The target is a polyketide cyclase from Actinomycetota, or possibly one domain of it: MGTVRRFGFIECDADTVWAFVGAPERLHEWFPITSCRVEGNKRWIVLAAGITFEEDIVTLDHDLRRFQYKIVNNPLITFHLGTVDVIPDGPNRCLLMYSTDMEPEVLALPIGGAAGVGIAKVKEMFDRK

The starting binder is a nanobody: EVQLLESGGGEVQPGGSLRLSCAASGFSVGDYIMSWYRQAPGKQREWVSIITKDGSTRYAESVKGRFTISRDNAKNTLYLQMSSLRAEDTAVYYCARFDIRLDRGMLALELYWGQGTLVTVKP

Backbone model:
């Protein structure tokens, strides 16, 4: 079991950030993938080079500001749980956390790197001065 | 081009041993994360073992202590030594090369599968 976590403070209120990162169909606007599509509780993401992951949306909790998903039907990945949390830190700042638990564990590190890029993108989009 | 060719499968009695080979061409096995997967009839393909670029090895719990992954960089070949074989080890075994990385800021995965080699453990 591999586990990685990335996080960053966003100089923007939690509800505004959550409206964006808590929309599963908008992942490609901040996480470094080519595209994604949602139908019901399913999401398909397209990586660079055209590989598609099929995902189940397993938690979308607007009270907790928590989104969790699993990669499914994949011969390479035998366990996966992705978690995105937005945690308020006063009225004008929040903590964005993105973690991955996965087998084979060696895959967690590159996905963690992608999560870091995504968090930096959210900061670029939402930080106010 | 990238090719992976598995061999060494066959029929074996319970408790027996087999050595699977994966001959690679178009790349060096030492430069990539290499793995073995298996697929029993009617089941999803499951991970068996991985060897990393630095030579670290990892195993699925179901095969730990019985299977050993290795490679020979001079022969450009990946191996799976299987021992204490059981009926539940009956499957087509696949060699895989994969690389998942950030490429120009984008998450990329490349997957190359071999054709597979059948291992049958007699009941």

The site is largely hydrophobic. The target offers a helical face from V106 to V117, strand residues L47, I51 and F53, and loops around P32, A48 and L76. The nanobody's CDR3 loop covers much of this surface, while CDR1, CDR2 and the framework meet target P75, L76 and P104 to V106.

Numbering runs sequentially along each chain rather than by an antibody scheme, and residues are the binder's unless marked as the target's. All structures and outcomes are computed predictions, with no measurements behind them. Each trial is compared with the working design, which changes only when substitutions are kept.

## Trial 1: L107->Y/L109->E

What happens when two CDR3 leucines become tyrosine and glutamate?

Prediction: Binding is greatly reduced. L107 rests against target L47 and A114, and L109 against target I51, F53 and L76. The variant cannot be placed reliably, but extra bulk and charge may both suit these nonpolar surfaces poorly.

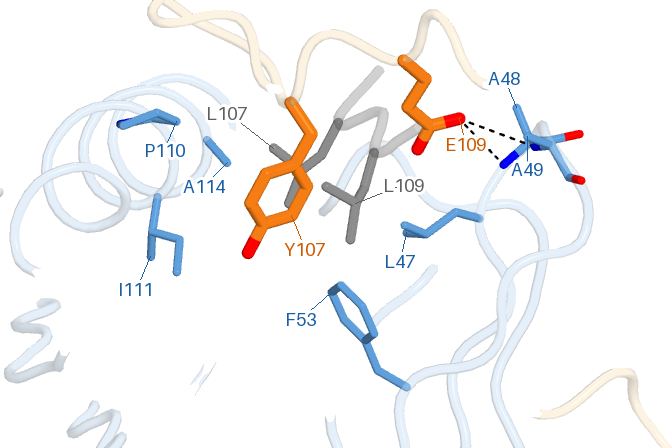
L107->Y/L109->E near target L47, F53 and A114, with old side chains gray, new ones orange and target residues blue. Here and below, any dashes link polar atoms that lie close in one sampled model; only those that persist from model to model count as bonds in the text.

## Trial 2: I33->V/R101->E/L109->D

How does a smaller CDR1 residue fare alongside two acids in CDR3?

Prediction: A large loss, with no dependable pose. Originally I33 touches target V106, and R101 only grazes target P110. Burying aspartate in L109's hydrophobic patch is a plausible cause, though it is not tested alone.

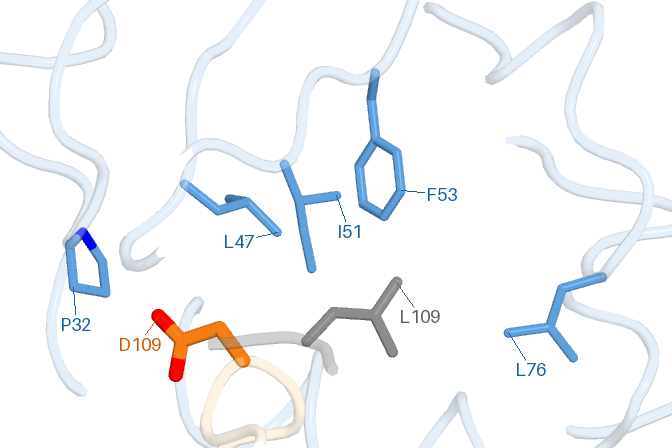
L109->D beside target I51, F53 and L76.

## Trial 3: L102->V/G105->F

What if CDR3 shortens a leucine and swaps its glycine for a ring?

Prediction: The variant binds far worse, and its placement is uncertain. L102 lies over target G113 and A114, which valine may not reach. G105 skims target P32 and V117, where phenylalanine could crowd the loop.

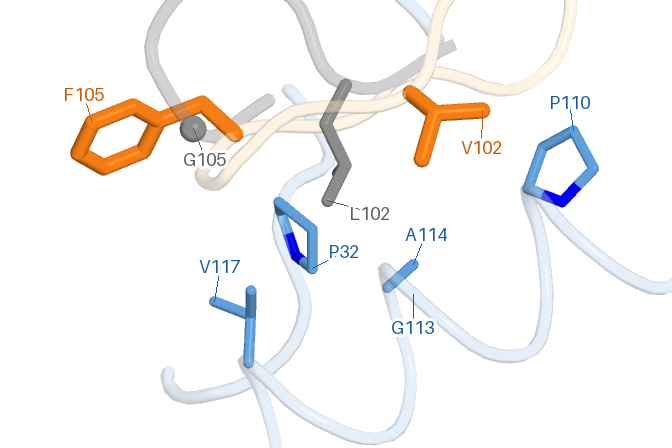
L102->V/G105->F near target P32, G113, A114 and V117.

## Trial 4: K53->P/I100->L

What do proline in CDR2 and leucine in CDR3 do together?

Prediction: Binding improves, and both are kept. P53 meets target V106, whereas lysine had no stable partner. L100 retains target P110 and I111 and adds target L107.

The nanobody also shifts. Framework Y37 leaves target P75 and L76, while R58 hydrogen-bonds to the target P75 backbone, I33 reaches target L107 and T52 reaches target P104. Either substitution could drive the gain.

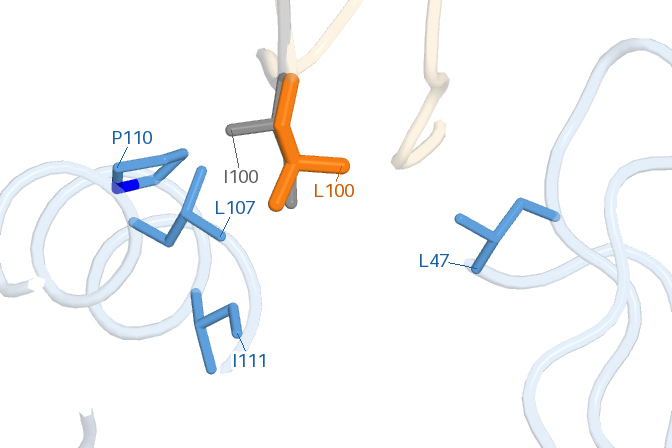
I100->L among target L107, P110 and I111.

## Trial 5: L102->F/L107->V/L109->F

Can other hydrophobic residues stand in for three CDR3 leucines?

Prediction: Binding is severely impaired, and no reliable pose emerges. The leucines had covered target G113, A114, L47 and I51. Since every replacement is nonpolar, shape probably matters as well as oiliness.

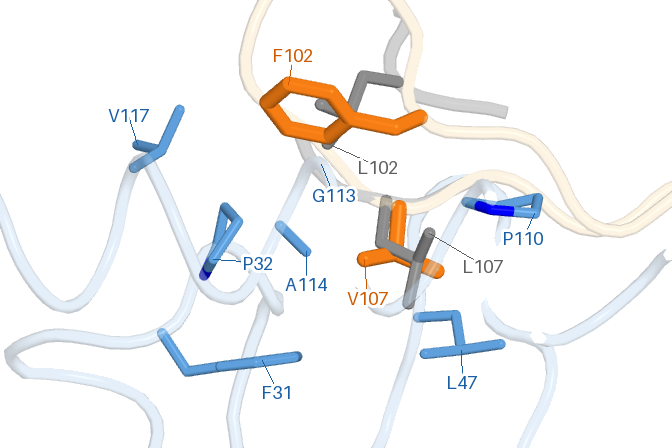
L102->F/L107->V near target P32, L47, G113 and A114.

## Trial 6: L107->V/A108->I

How do two adjacent beta-branched residues affect CDR3?

Prediction: Binding is reduced. V107 preserves leucine's backbone hydrogen bonds to target P32 and A48, and I108 presses closer to target A48 than alanine did, but T52 loses target P104. Branching next to the backbone may fit this loop less well.

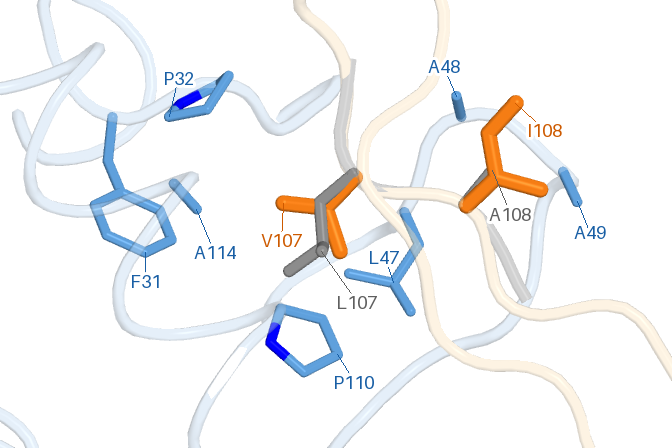
L107->V/A108->I beside target P32, L47 and A48.

## Trial 7: T52->L

Does replacing a CDR2 threonine with leucine matter?

Prediction: Binding is essentially unchanged, so T52 stays. Both side chains touch target P104. I33, P53 and R58 each lose a contact, with no evident net cost.

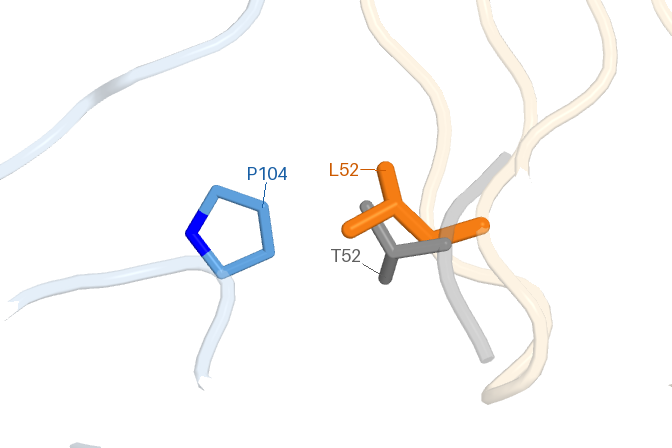
T52->L next to target P104.

## Trial 8: R58->F/L107->S

What follows from phenylalanine in CDR2 and serine in CDR3?

Prediction: A steep loss, leaving no trustworthy pose. Phenylalanine cannot supply arginine's side-chain hydrogen bond to target P75, and serine is probably too small and polar to replace leucine against target L47 and A114.

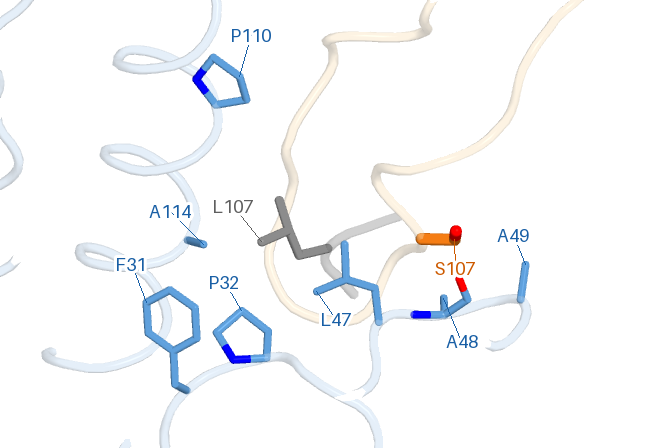
L107->S, overlaid on the working design's pose, near target P32, L47 and A114.

## Trial 9: L111->I

What does moving one methyl branch near the end of CDR3 do?

Prediction: Binding improves greatly, and I111 joins the working design. L111 had no persistent contact, and isoleucine only brushes target I51. Elsewhere, I50 gains target P75 and L109 gains target L76. The direct contact hardly explains so large a gain, which may come from how the loop settles.

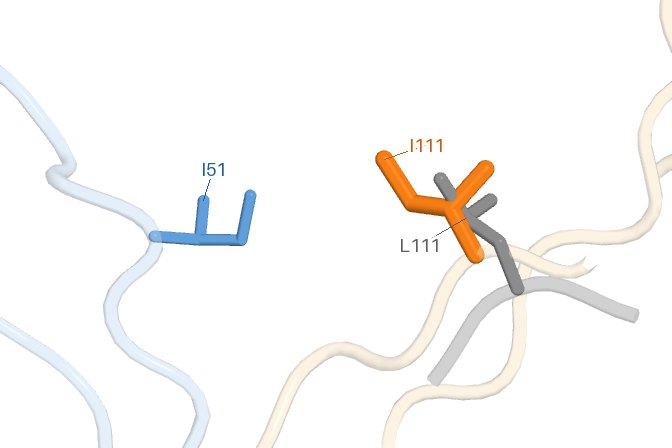
L111->I beside target I51.

## Trial 10: I50->F/L107->F/A108->Y

How does the interface respond to three new rings across CDR2 and CDR3?

Prediction: It deteriorates sharply. Position 50 keeps target L76 but loses target P75. F107 gives up target F31 for target L47 and I111, and Y108 leans on target A48. R58's hydrogen bond also disappears, suggesting that the bulk disturbs neighboring contacts.

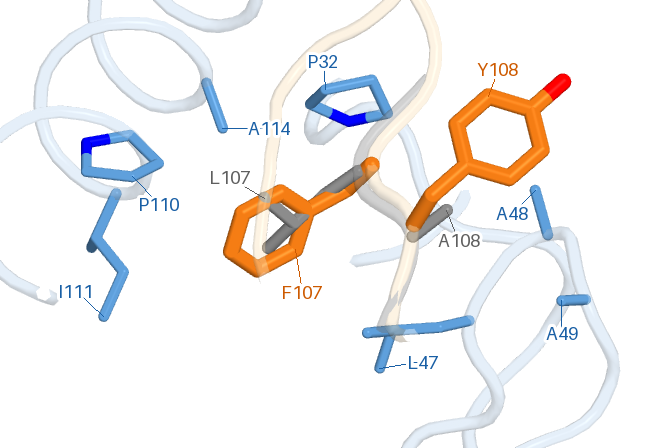
L107->F/A108->Y near target L47, A48, I111 and A114.

## Trial 11: S28->T/T52->Y/F98->H

What comes of one substitution in each CDR?

Prediction: A gain, and all three carry forward. Y52 keeps threonine's contact with target P104, adds packing against target L76 and hydrogen-bonds to that residue's backbone. H98 touches target L76 as phenylalanine did, and position 28 stays off the interface. Tyrosine's reach and hydroxyl offer a likely explanation, but its effect is not isolated.

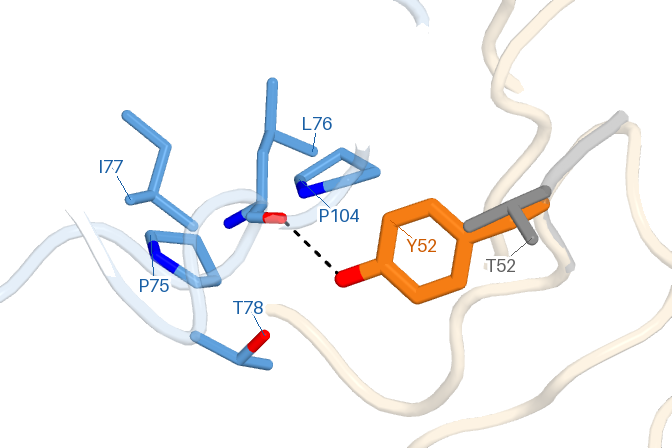
T52->Y among target P75, L76 and P104.

## Trial 12: R58->Y/L102->M/A108->V

What if CDR2 trades arginine for tyrosine while CDR3 takes methionine and valine?

Prediction: The variant binds much worse. Y58 retains target T78 but lacks the hydrogen bond to target P75. M102 adds target P32 and V117, while V108 remains as peripheral as alanine. I50 loses target P75 and L107 loses target F31, so the losses may outweigh the additions.

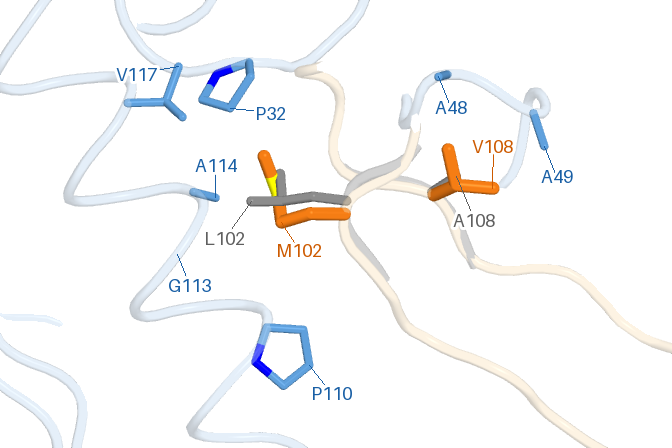
L102->M/A108->V near target P32, A48, A114 and V117.

## Trial 13: R58->M/L109->Y

How does methionine at that CDR2 position fare with a tyrosine in CDR3?

Prediction: Binding is impaired. Y109 keeps leucine's partners, target I51 and F53, and adds target L76. M58 still touches target T78 but cannot make arginine's hydrogen bond, a possible source of the loss.

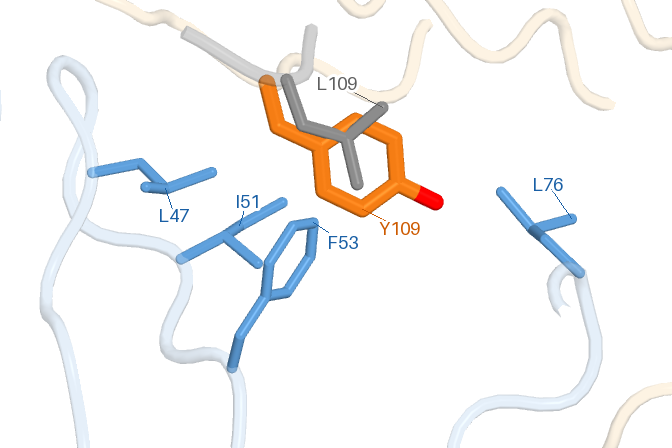
L109->Y against target I51, F53 and L76.

## Trial 14: R58->N/L102->G/A108->L

What happens when positions 58 and 102 shrink and 108 grows?

Prediction: Binding is heavily reduced. N58 no longer holds target P75 or T78, and G102 lets go of target G113 and A114. L108 settles against target A48 and A49, apparently too little to replace two anchors.

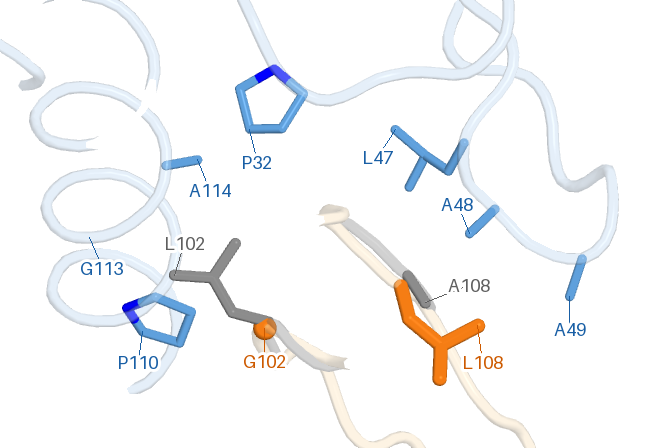
L102->G/A108->L near target A48, A49, G113 and A114.

## Trial 15: L100->M

Does a longer, more flexible side chain here in CDR3 make a difference?

Prediction: Binding is about the same, and L100 remains. Methionine keeps target L107, P110 and I111 and also reaches target F53. Its flexibility may offset the extra contact.

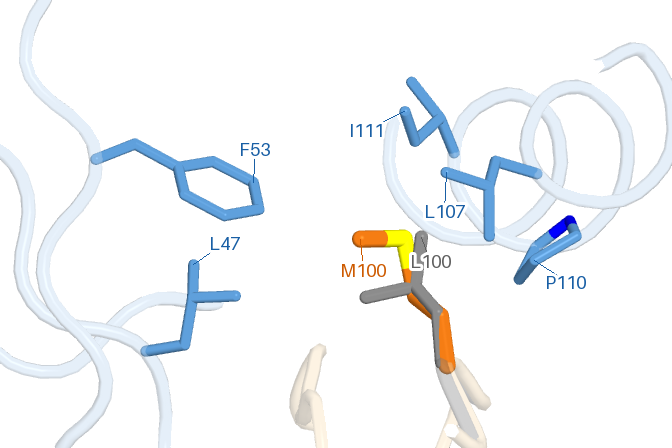
L100->M among target F53, L107, P110 and I111.

## Trial 16: I50->M/H98->I/L100->M

What if that methionine comes with two substitutions facing target L76?

Prediction: A large loss. M50 and I98 keep their predecessors' partners, while Y52 loses its packing against target L76 and I33 gains it. These contacts explain little. Because L100->M was neutral alone, suspicion falls on the other two or on the combination.

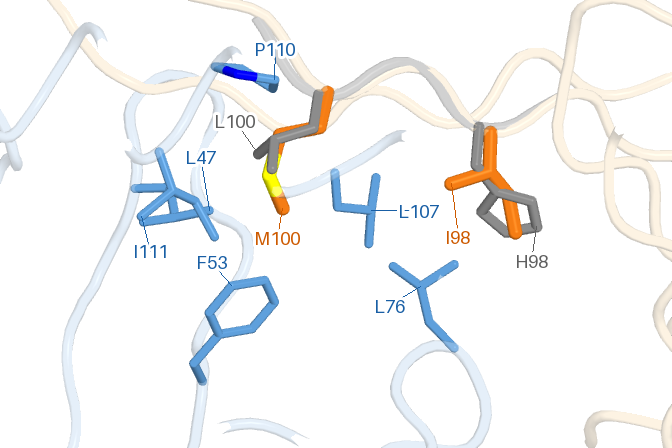
H98->I/L100->M near target F53, L76 and I111.

## Trial 17: M106->W/L107->W/A108->I

What do three consecutive larger residues do in CDR3?

Prediction: The modelled interface deteriorates badly. W106 extends from target P32 and I33 to T34 and A48, W107 reaches as far as target I45 and F53, and I108 meets target A48. However, L100 loses target I111. The added contacts may reflect crowding more than fit.

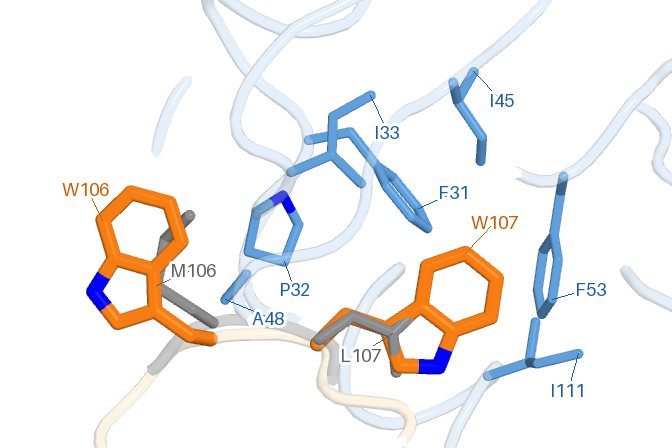
M106->W/L107->W among target P32, I33, I45 and F53.

## The resulting design

The best design combines S28->T/T52->Y/K53->P/F98->H/I100->L/L111->I and is predicted to bind far better than the start, with a confidently modelled interface.

Its sequence is: EVQLLESGGGEVQPGGSLRLSCAASGFTVGDYIMSWYRQAPGKQREWVSIIYPDGSTRYAESVKGRFTISRDNAKNTLYLQMSSLRAEDTAVYYCARHDLRLDRGMLALEIYWGQGTLVTVKP

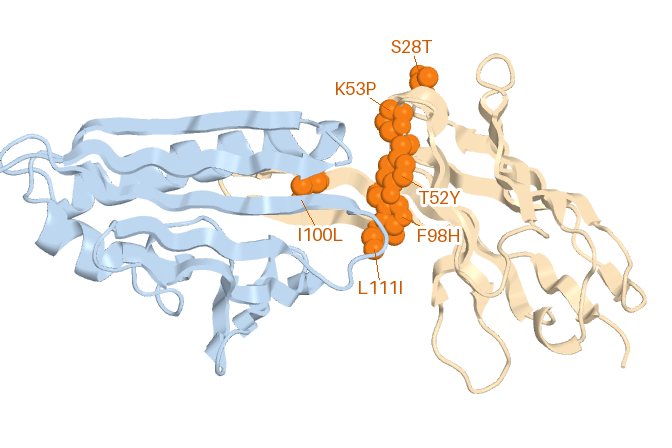
The final complex, with the target pale blue, the binder pale orange and side chains that differ from the start as orange spheres.

## What this target wants

The predictions favor medium-sized hydrophobic side chains in CDR3: L100 and L102 on the target helix, M106 on target P32 and I33, and L109 on target I51 and F53. L107 sits between target F31, L47, P110 and A114, with backbone hydrogen bonds to target P32 and A48. Isoleucine is strongly favored over leucine at 111 despite minimal contact.

Around target P75 and L76, they favor packing from W47, I50 and H98, plus side chains long enough to hydrogen-bond to the target backbone, as Y52 and R58 do. I33 and P53 cover target V106.

They disfavor acids at 109, bulky rings across 105 to 108, and replacing R58, L102 or L107, although all of these were tried only in combinations. Extra contacts alone are a poor guide to predicted binding.